Nanobody variants against Pseudomonas peptide methionine sulfoxide reductase

Target, Pseudomonas peptide methionine sulfoxide reductase: MEDQRSKLINKIPLGTSKAKAFGRTYSISRSDFNTGKSIKVYAEELGGTDFISFNYYITENTALLKPCEMPQDKVMSFLREFELITQSS

Starting nanobody: QLQLVESGGGLVQPGGSLRLSCEASGFTDSYGGMGWYRQAPGKQRELVAYIFFYGTTNYADSVKGRFTISRDNAKNTVYLQMNSLRPEDTAIYYCAKRDPQSYDPRAYYWGKGTPVTVSS

Predicted structure:
């Protein structure tokens, strides 16, 4: 069964990008470790003070989302709401 | 038991410098950013400078180029170097630490404040 959280997280490119959520703009960073089994995401509000931080661990039987010192539903709201900022012509 | 202890405020002439310090103690979280707000009589409290855990900084336009924020994560301490001070910088300066558990982006733990007076 495909994990819905994995689909949301995989929309985030490796490295640094920009995203909008909650009417705010964030710099968002993704780093993958352990052959993609460990994912770290960290985001900072541009021009503000908000941040999002979590790890995502993939095991053989499950996946675990671990917020870094913040509520899980804050992280999930960000993942559902964010839209990457891409240049268009 | 959670404390933010500010120091370094005082009376200074225009053009002078001050260095504010704020030491955080009793906190178990590590990812909350820290910063400085100020409030002059009859005005709203305003952001002066903020530093994220990994070092990104934000400044109010009125202080850019004159104030520098820095952080020592090992000491859980934030510093504000204030140069070229002006009478309009006169305010009570408050240390703030972001509460990562709150959904409110303005939820901070606050220090007692340290007064800065720039005489003209």
């Amino acid at each position: 069964m495909e994990d819905q959280r994995s689909k949301l997280i995989n929309k985030i490119p490796l490295g640094t990008s920009k995203a909008k959520a909650f009417g705010r703009t964030y710099s968002i960073s993704r780093s993958d470790f352990n052959t993609g089994k460990s994912i770290k995401v960290y985001a900072e509000e541009l021009g503000g003070t908000d941040f999002i931080s979590f790890n995502y661990y993939i095991t053989e039987n499950t996946a675990l989302l671990k917020p870094c010192e913040m509520p899980q539903d804050k992280v999930m709201s960000f993942l559902r709401e964010f839209e990457l900022i891409t240049q268009s012509s | 038991q959670l404390q933010l202890v500010e120091s370094g405020g005082g009376l200074v002439q225009p053009g002078g410098s001050l260095r504010l310090s704020c030491e955080a103690s009793g906190f178990t979280d590590s990812y909350g950013g820290m910063g400085w707000y100020r409030q002059a009589p009859g005005k709203q409290r305003e952001l002066v400078a903020y530093i994220f855990f990994y070092g990104t900084t934000n400044y109010a336009d009125s202080v850019k180029g004159r104030f520098t924020i820095s952080r020592d994560n090992a000491k859980n301490t934030v510093y504000l170097q204030m140069n070229s001070l002006r009478p309009e910088d006169t305010a009570i300066y408050y240390c703030a630490k972001r509460d990562p558990q709150s959904y409110d982006p303005r939820a901070y733990y606050w220090g007692k404040g340290t007064p800065v007076t720039v005489s003209s």

The site centers on the target's stretch from Y42 to F51, its loop from C68 to P71, and the helix that follows. The binder starts with CDR1 against target E69, CDR2 along target Y42 to T49, and CDR3 reaching from target T49 to the helix. Numbering is sequential along each chain and follows no antibody scheme.

All structures and effects on binding are computational judgments of a predicted interface, not measurements. Each design edits the template, the best binder so far.

The first design carries D29K and Y50S, and the call is that predicted binding is down. In the template, binder D29 lies against the like-charged target E69, and binder Y50 rests on target T49. The variant cannot be placed reliably, so its contacts are unknown. Losing the ring may cost more than reversing the charge returns, but the two effects are not separated.

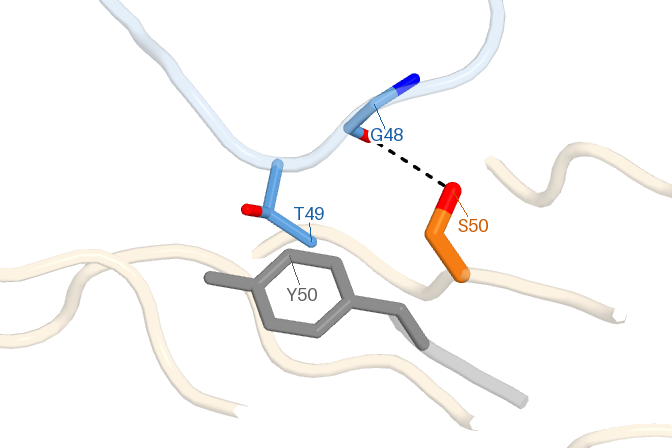
Y50S near target G48 and T49, with the old side chain in gray, the new one in orange and target residues in blue. Dashes in these pictures mark polar contacts in a single prediction; the text follows the consensus of the predictions, so the two can differ.

Relative to the template, D29S with P100H makes the predicted interaction weaker. Serine removes the negative charge beside target E69, while histidine replaces a proline that sits against target F51 and E69. No dependable pose emerges. A bulkier residue with a freer backbone may unsettle CDR3, though either edit could be responsible. The starting design remains the template.

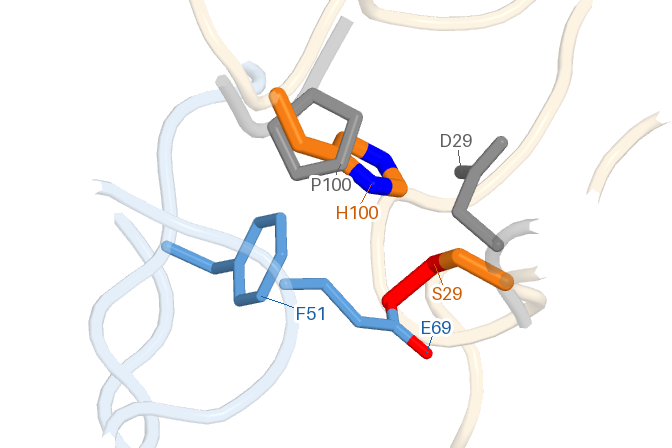
P100H and D29S, with target F51 and E69.

After Q101R and D104S, modelled binding improves. Binder Q101 hydrogen-bonds to the backbone of target E69, whereas R101 only grazes target E69, M70 and P71. Binder D104 has no steady partner, and S104 just brushes target K74. The gains appear elsewhere: binder L47 meets target T49, binder Y103 hydrogen-bonds to target S77, and binder R106 forms a salt bridge with target E45. A more positive CDR3 may settle better on this acid-rich site. Both edits enter the template.

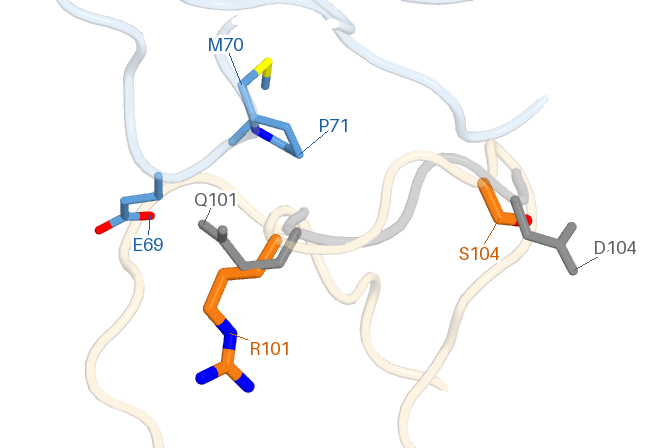
Q101R and D104S, with target E69, M70 and P71.

Should the binder carry T56K and Y103Q, its affinity is expected to fall sharply. Binder T56 hydrogen-bonds to target E44, and binder Y103 lies along target D73 and K74 while bonding to S77 of the same helix. The variant's placement is uncertain. Lysine complements glutamate in charge but may be too long for the space threonine fills, although this pair cannot establish that. Neither edit is kept.

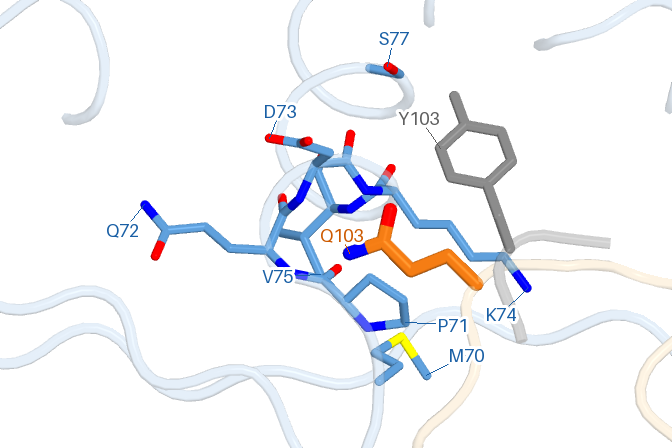
Y103Q laid onto the template's pose, with target residues including P71, D73, K74 and S77.

In summary, F52L with R106Y is a large predicted setback. The template's F52 covers target E44 and T49, and its R106 pairs with target E45. Leucine offers less flat surface, and tyrosine cannot supply a positive charge. Either loss could matter, and there is no trustworthy pose to distinguish them. The template stays.

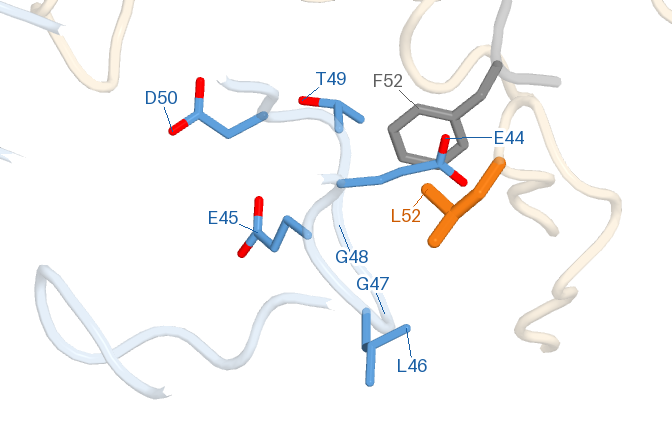
F52L, with the target stretch from E44 to D50.

In the R98K variant, the binder's modelled hold on the target is stronger. Arginine contacts target T49, hydrogen-bonds to its backbone and forms a salt bridge with target D50, but it also approaches the positive target K74. Lysine instead lies against target F51. Less repulsion and a better fit beside the ring plausibly outweigh the lost salt bridge. R98K is carried forward.

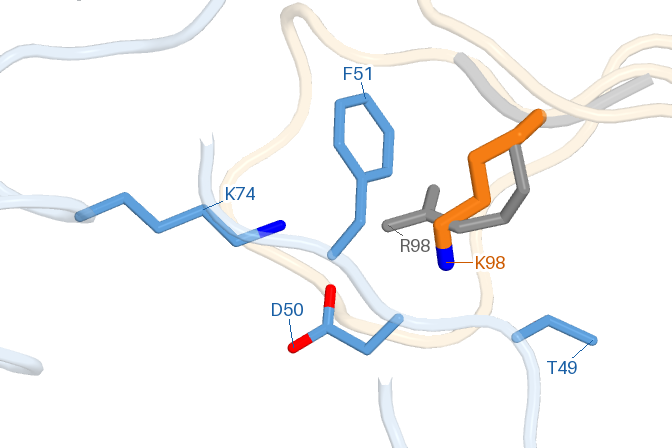
R98K, with target T49, D50, F51 and K74.

For F53I with Y54M, the computed call is that binding is up. Locally little changes: binder position 53 still skims target Y42, and methionine leans on that ring as tyrosine does. Farther away, binder Y31 reaches target S53, and binder N58 and K98 gain hydrogen bonds to the backbones of target E45 and T49, respectively. Replacing the rings with slimmer hydrophobic side chains may let the binder seat more closely. The edits join the template together.

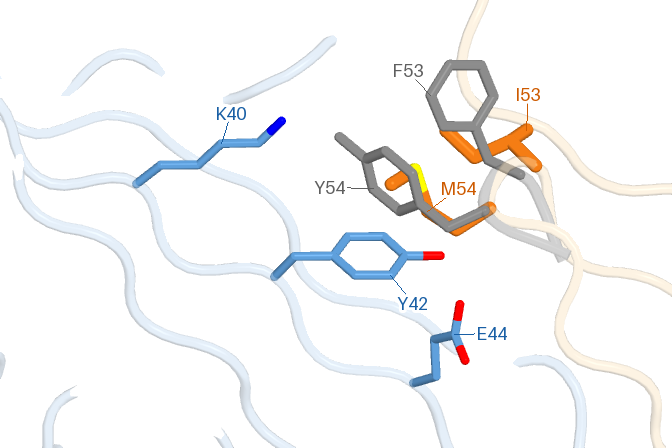
Y54M and F53I, with target K40, Y42 and E44.

Compared with the template, K98T makes the predicted interaction much weaker. Threonine keeps the contact with target F51 but loses lysine's hydrogen bonds to the side chain and backbone of target T49, presumably because it is too short. Binder Y31 also leaves target S53, and the salt bridge from binder R106 to target E45 breaks. The template keeps K98.

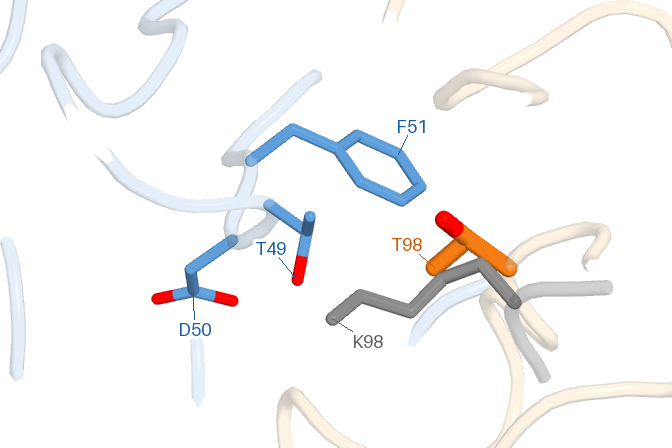
K98T, with target T49, D50 and F51.

Predicted binding deteriorates after N58H. Both side chains rest against target G47, but only asparagine hydrogen-bonds to the backbone at target E45 and G48. Its compact amide can both donate and accept, and seems to match this glycine-rich loop in a way the histidine ring does not. The edit is dropped.

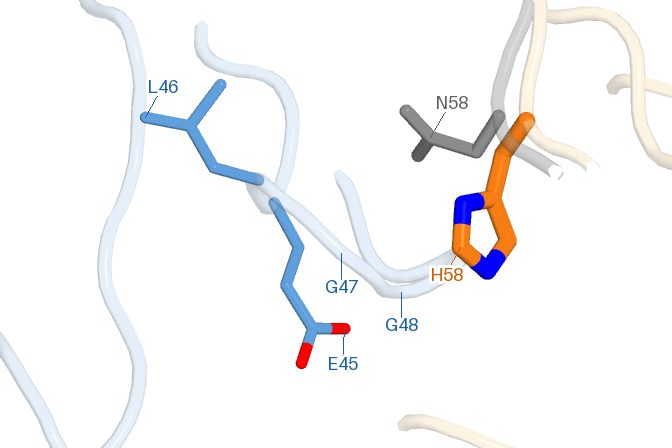
N58H, with target E45, L46, G47 and G48.

If the binder carries Y103G, its affinity is expected to hold about steady. Tyrosine's contacts with target D73 and K74 and its hydrogen bond to target S77 disappear, leaving glycine in faint contact with target P71 and K74. The helix contacts apparently add little net benefit, however substantial they look. With no clear gain, the template retains Y103.

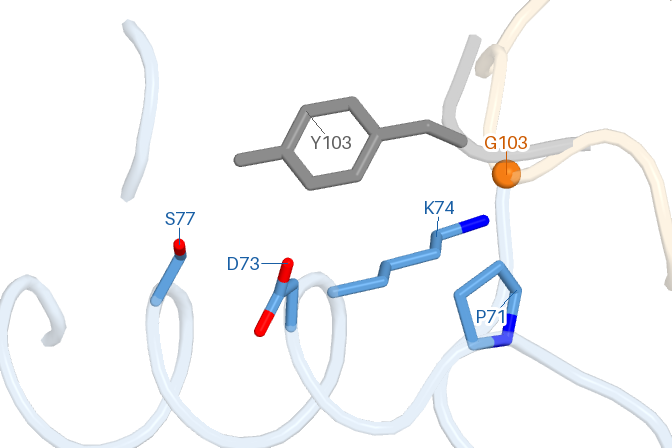
Y103G, with target P71, D73, K74 and S77.

K98R amounts to a large setback in the prediction. Arginine restores the salt bridge with target D50 and keeps the bond to the target T49 backbone. However, it gives up the bond to that threonine's side chain and the contact with target F51, and again comes near target K74. Binder Y31 also loses target S53. This agrees with the earlier comparison: a salt bridge need not pay when a like charge is next door. Lysine stays.

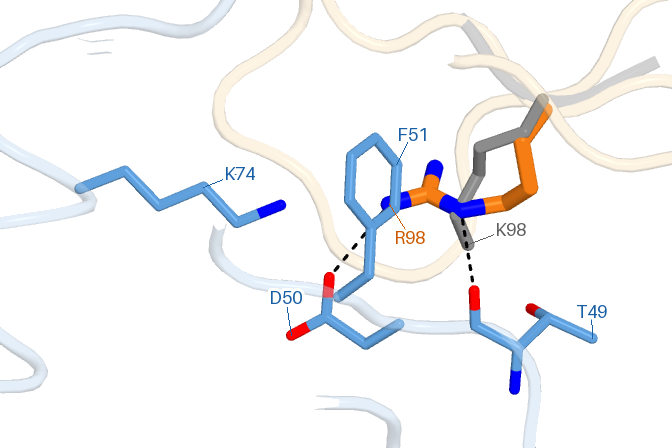
K98R, with target T49, D50, F51 and K74.

In the variant with M54D and S102V, the computed hold on the target is far weaker. Binder M54 lies on target Y42, while binder S102 is only at the fringe of target P71 and K74. The new complex is too uncertain to read. A short, charged aspartate is probably a poor substitute against an aromatic ring, but valine could also disturb CDR3. Neither is retained.

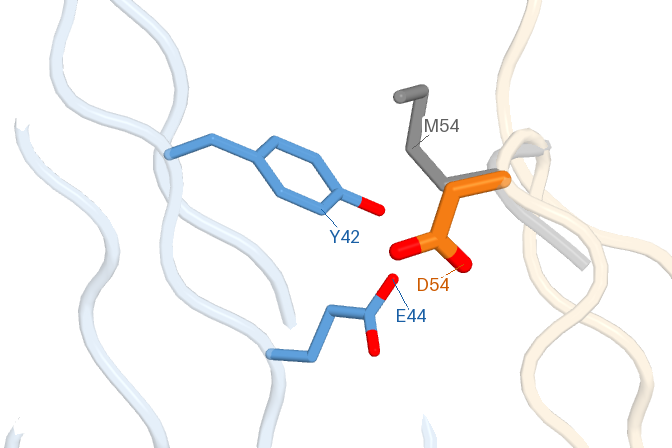
M54D laid onto the template's pose, with target Y42 and E44.

The call for Y31I with Y103F is that predicted binding is roughly flat. Isoleucine still covers target F51, C68 and E69, but lacks the contact with target S53 and the backbone hydrogen bond to target E69. Phenylalanine stays on the helix, touching target S77 without bonding to it. Binder S30 gains a hydrogen bond to target E69, while binder P100 and R101 lose their contacts there and binder K98 loses its bond to the target T49 backbone. Preserved hydrophobic cover may explain the tolerance. The template is unchanged.

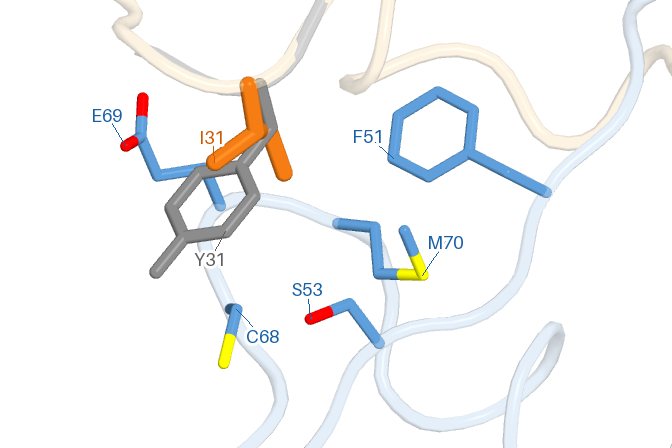
Y31I, with target F51, S53, C68, E69 and M70.

Against the template, P100N weakens the modelled interaction. Proline touches target F51 and E69, and asparagine keeps only the former. Binder Y31 loses target S53 and its backbone bond to target E69, and binder K98 trades its bond to the target T49 backbone for a salt bridge with target D50. The spread of changes suggests that proline's rigidity helps position the surrounding interface. P100 is kept.

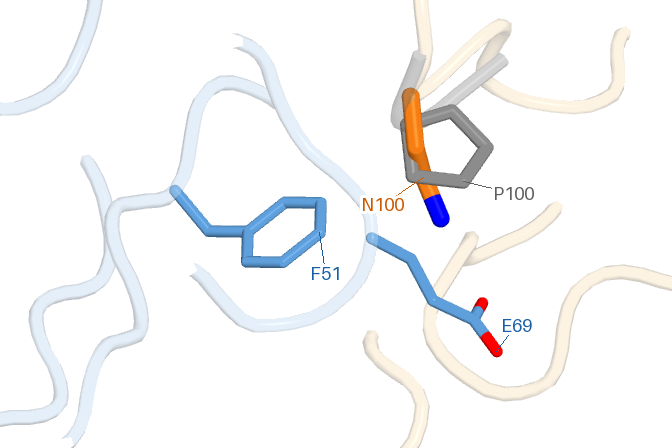
P100N, with target F51 and E69.

After D29S and K98R, computed binding deteriorates greatly. Serine removes the like charge near target E69 and hardly contacts it. Arginine again sits by target D50 and K74 without bonding to the target T49 side chain, though here it retains target F51. Binder S30 and Y31 lose their backbone bonds to target E69, while binder I53 settles onto target Y42. The outcome resembles K98R alone, so D29S offers no evident rescue, and both are dropped.

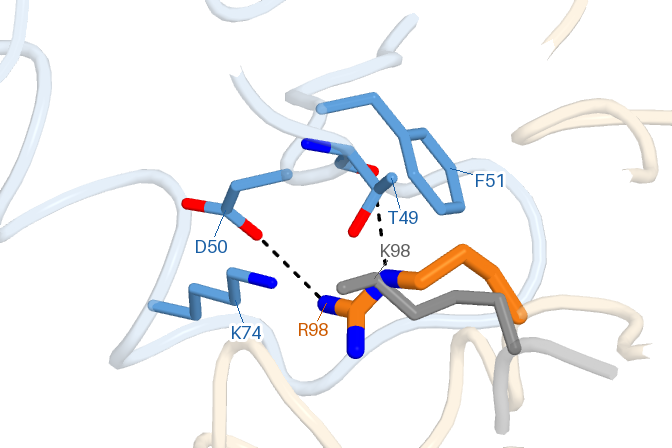
K98R, with target T49, D50, F51 and K74.

Should the binder carry R106N, its affinity is predicted to fall. The salt bridge to target E45 gives way to a glancing contact with target R24, and binder Y108 no longer rests on target T49. Asparagine likely lacks both the reach and the charge to engage the glutamate. The template keeps R106.

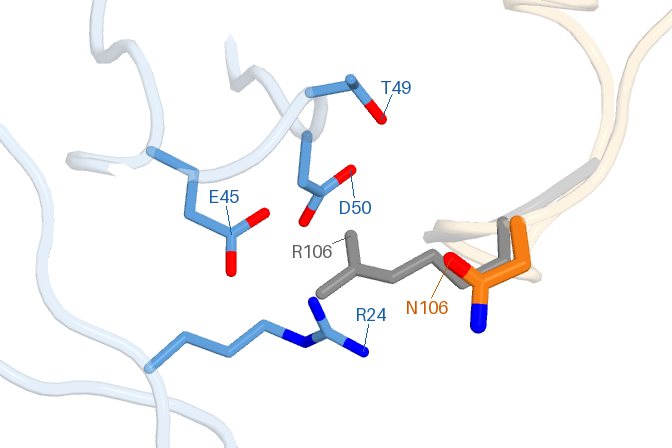
R106N, with target R24, E45, T49 and D50.

The summary for N58Y with R106H is a large predicted setback. Tyrosine stays against target G47 but loses the backbone bonds at target E45 and G48. Histidine forfeits the salt bridge to target E45 and scarcely reaches target T49, and binder Y31 slips off target S53. Other single edits at these positions each lower predicted binding, so the losses may add up here. Neither edit is adopted.

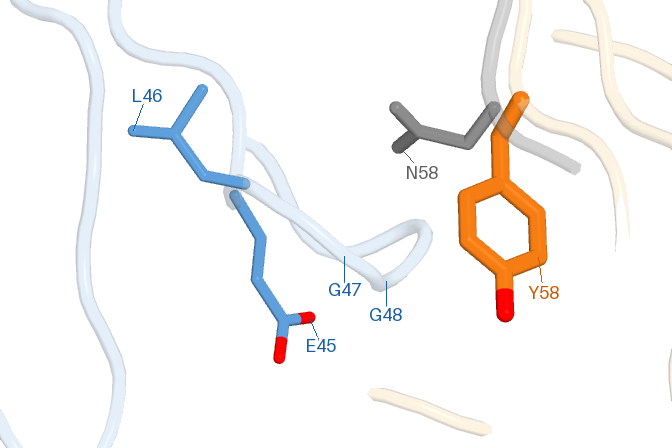
N58Y, with target E45, L46, G47 and G48.

The best design overall carries F53I, Y54M, R98K, Q101R and D104S. It ranks far above the start in predicted binding, and its interface is modelled with confidence.

Final nanobody: QLQLVESGGGLVQPGGSLRLSCEASGFTDSYGGMGWYRQAPGKQRELVAYIFIMGTTNYADSVKGRFTISRDNAKNTVYLQMNSLRPEDTAIYYCAKKDPRSYSPRAYYWGKGTPVTVSS

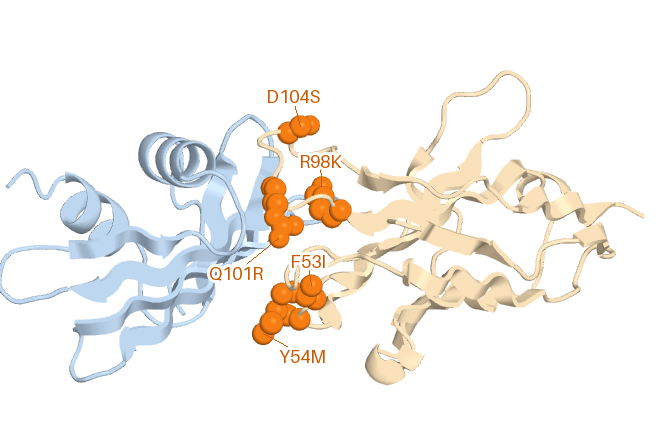
The whole final complex, with the target in pale blue, the binder in pale orange and side chains that differ from the start as orange spheres.

The predictions favor a binder that meets the target's E45 to F51 stretch with well-fitted polar side chains. Single edits give the clearest evidence: lysine at binder 98 for target T49 and F51, asparagine at binder 58 for the loop backbone, and arginine at binder 106 for target E45. They also support proline at binder 100, against target F51 and E69.

Paired edits suggest nonaromatic hydrophobic residues at binder 53 and 54 beside target Y42, and R101 with S104 in CDR3. Binder Y50, F52 and T56 are reasonable to keep, though none is tested alone. Binder position 31 appears to accept tyrosine or isoleucine, and position 103 can lose its ring at little predicted cost.

The predictions disfavor arginine or threonine at binder 98, rings at 58, neutral replacements at 106, asparagine at 100 and, less certainly, an acid at 54. A salt bridge to target D50 does not appear worth pursuing if it brings a positive charge close to target K74.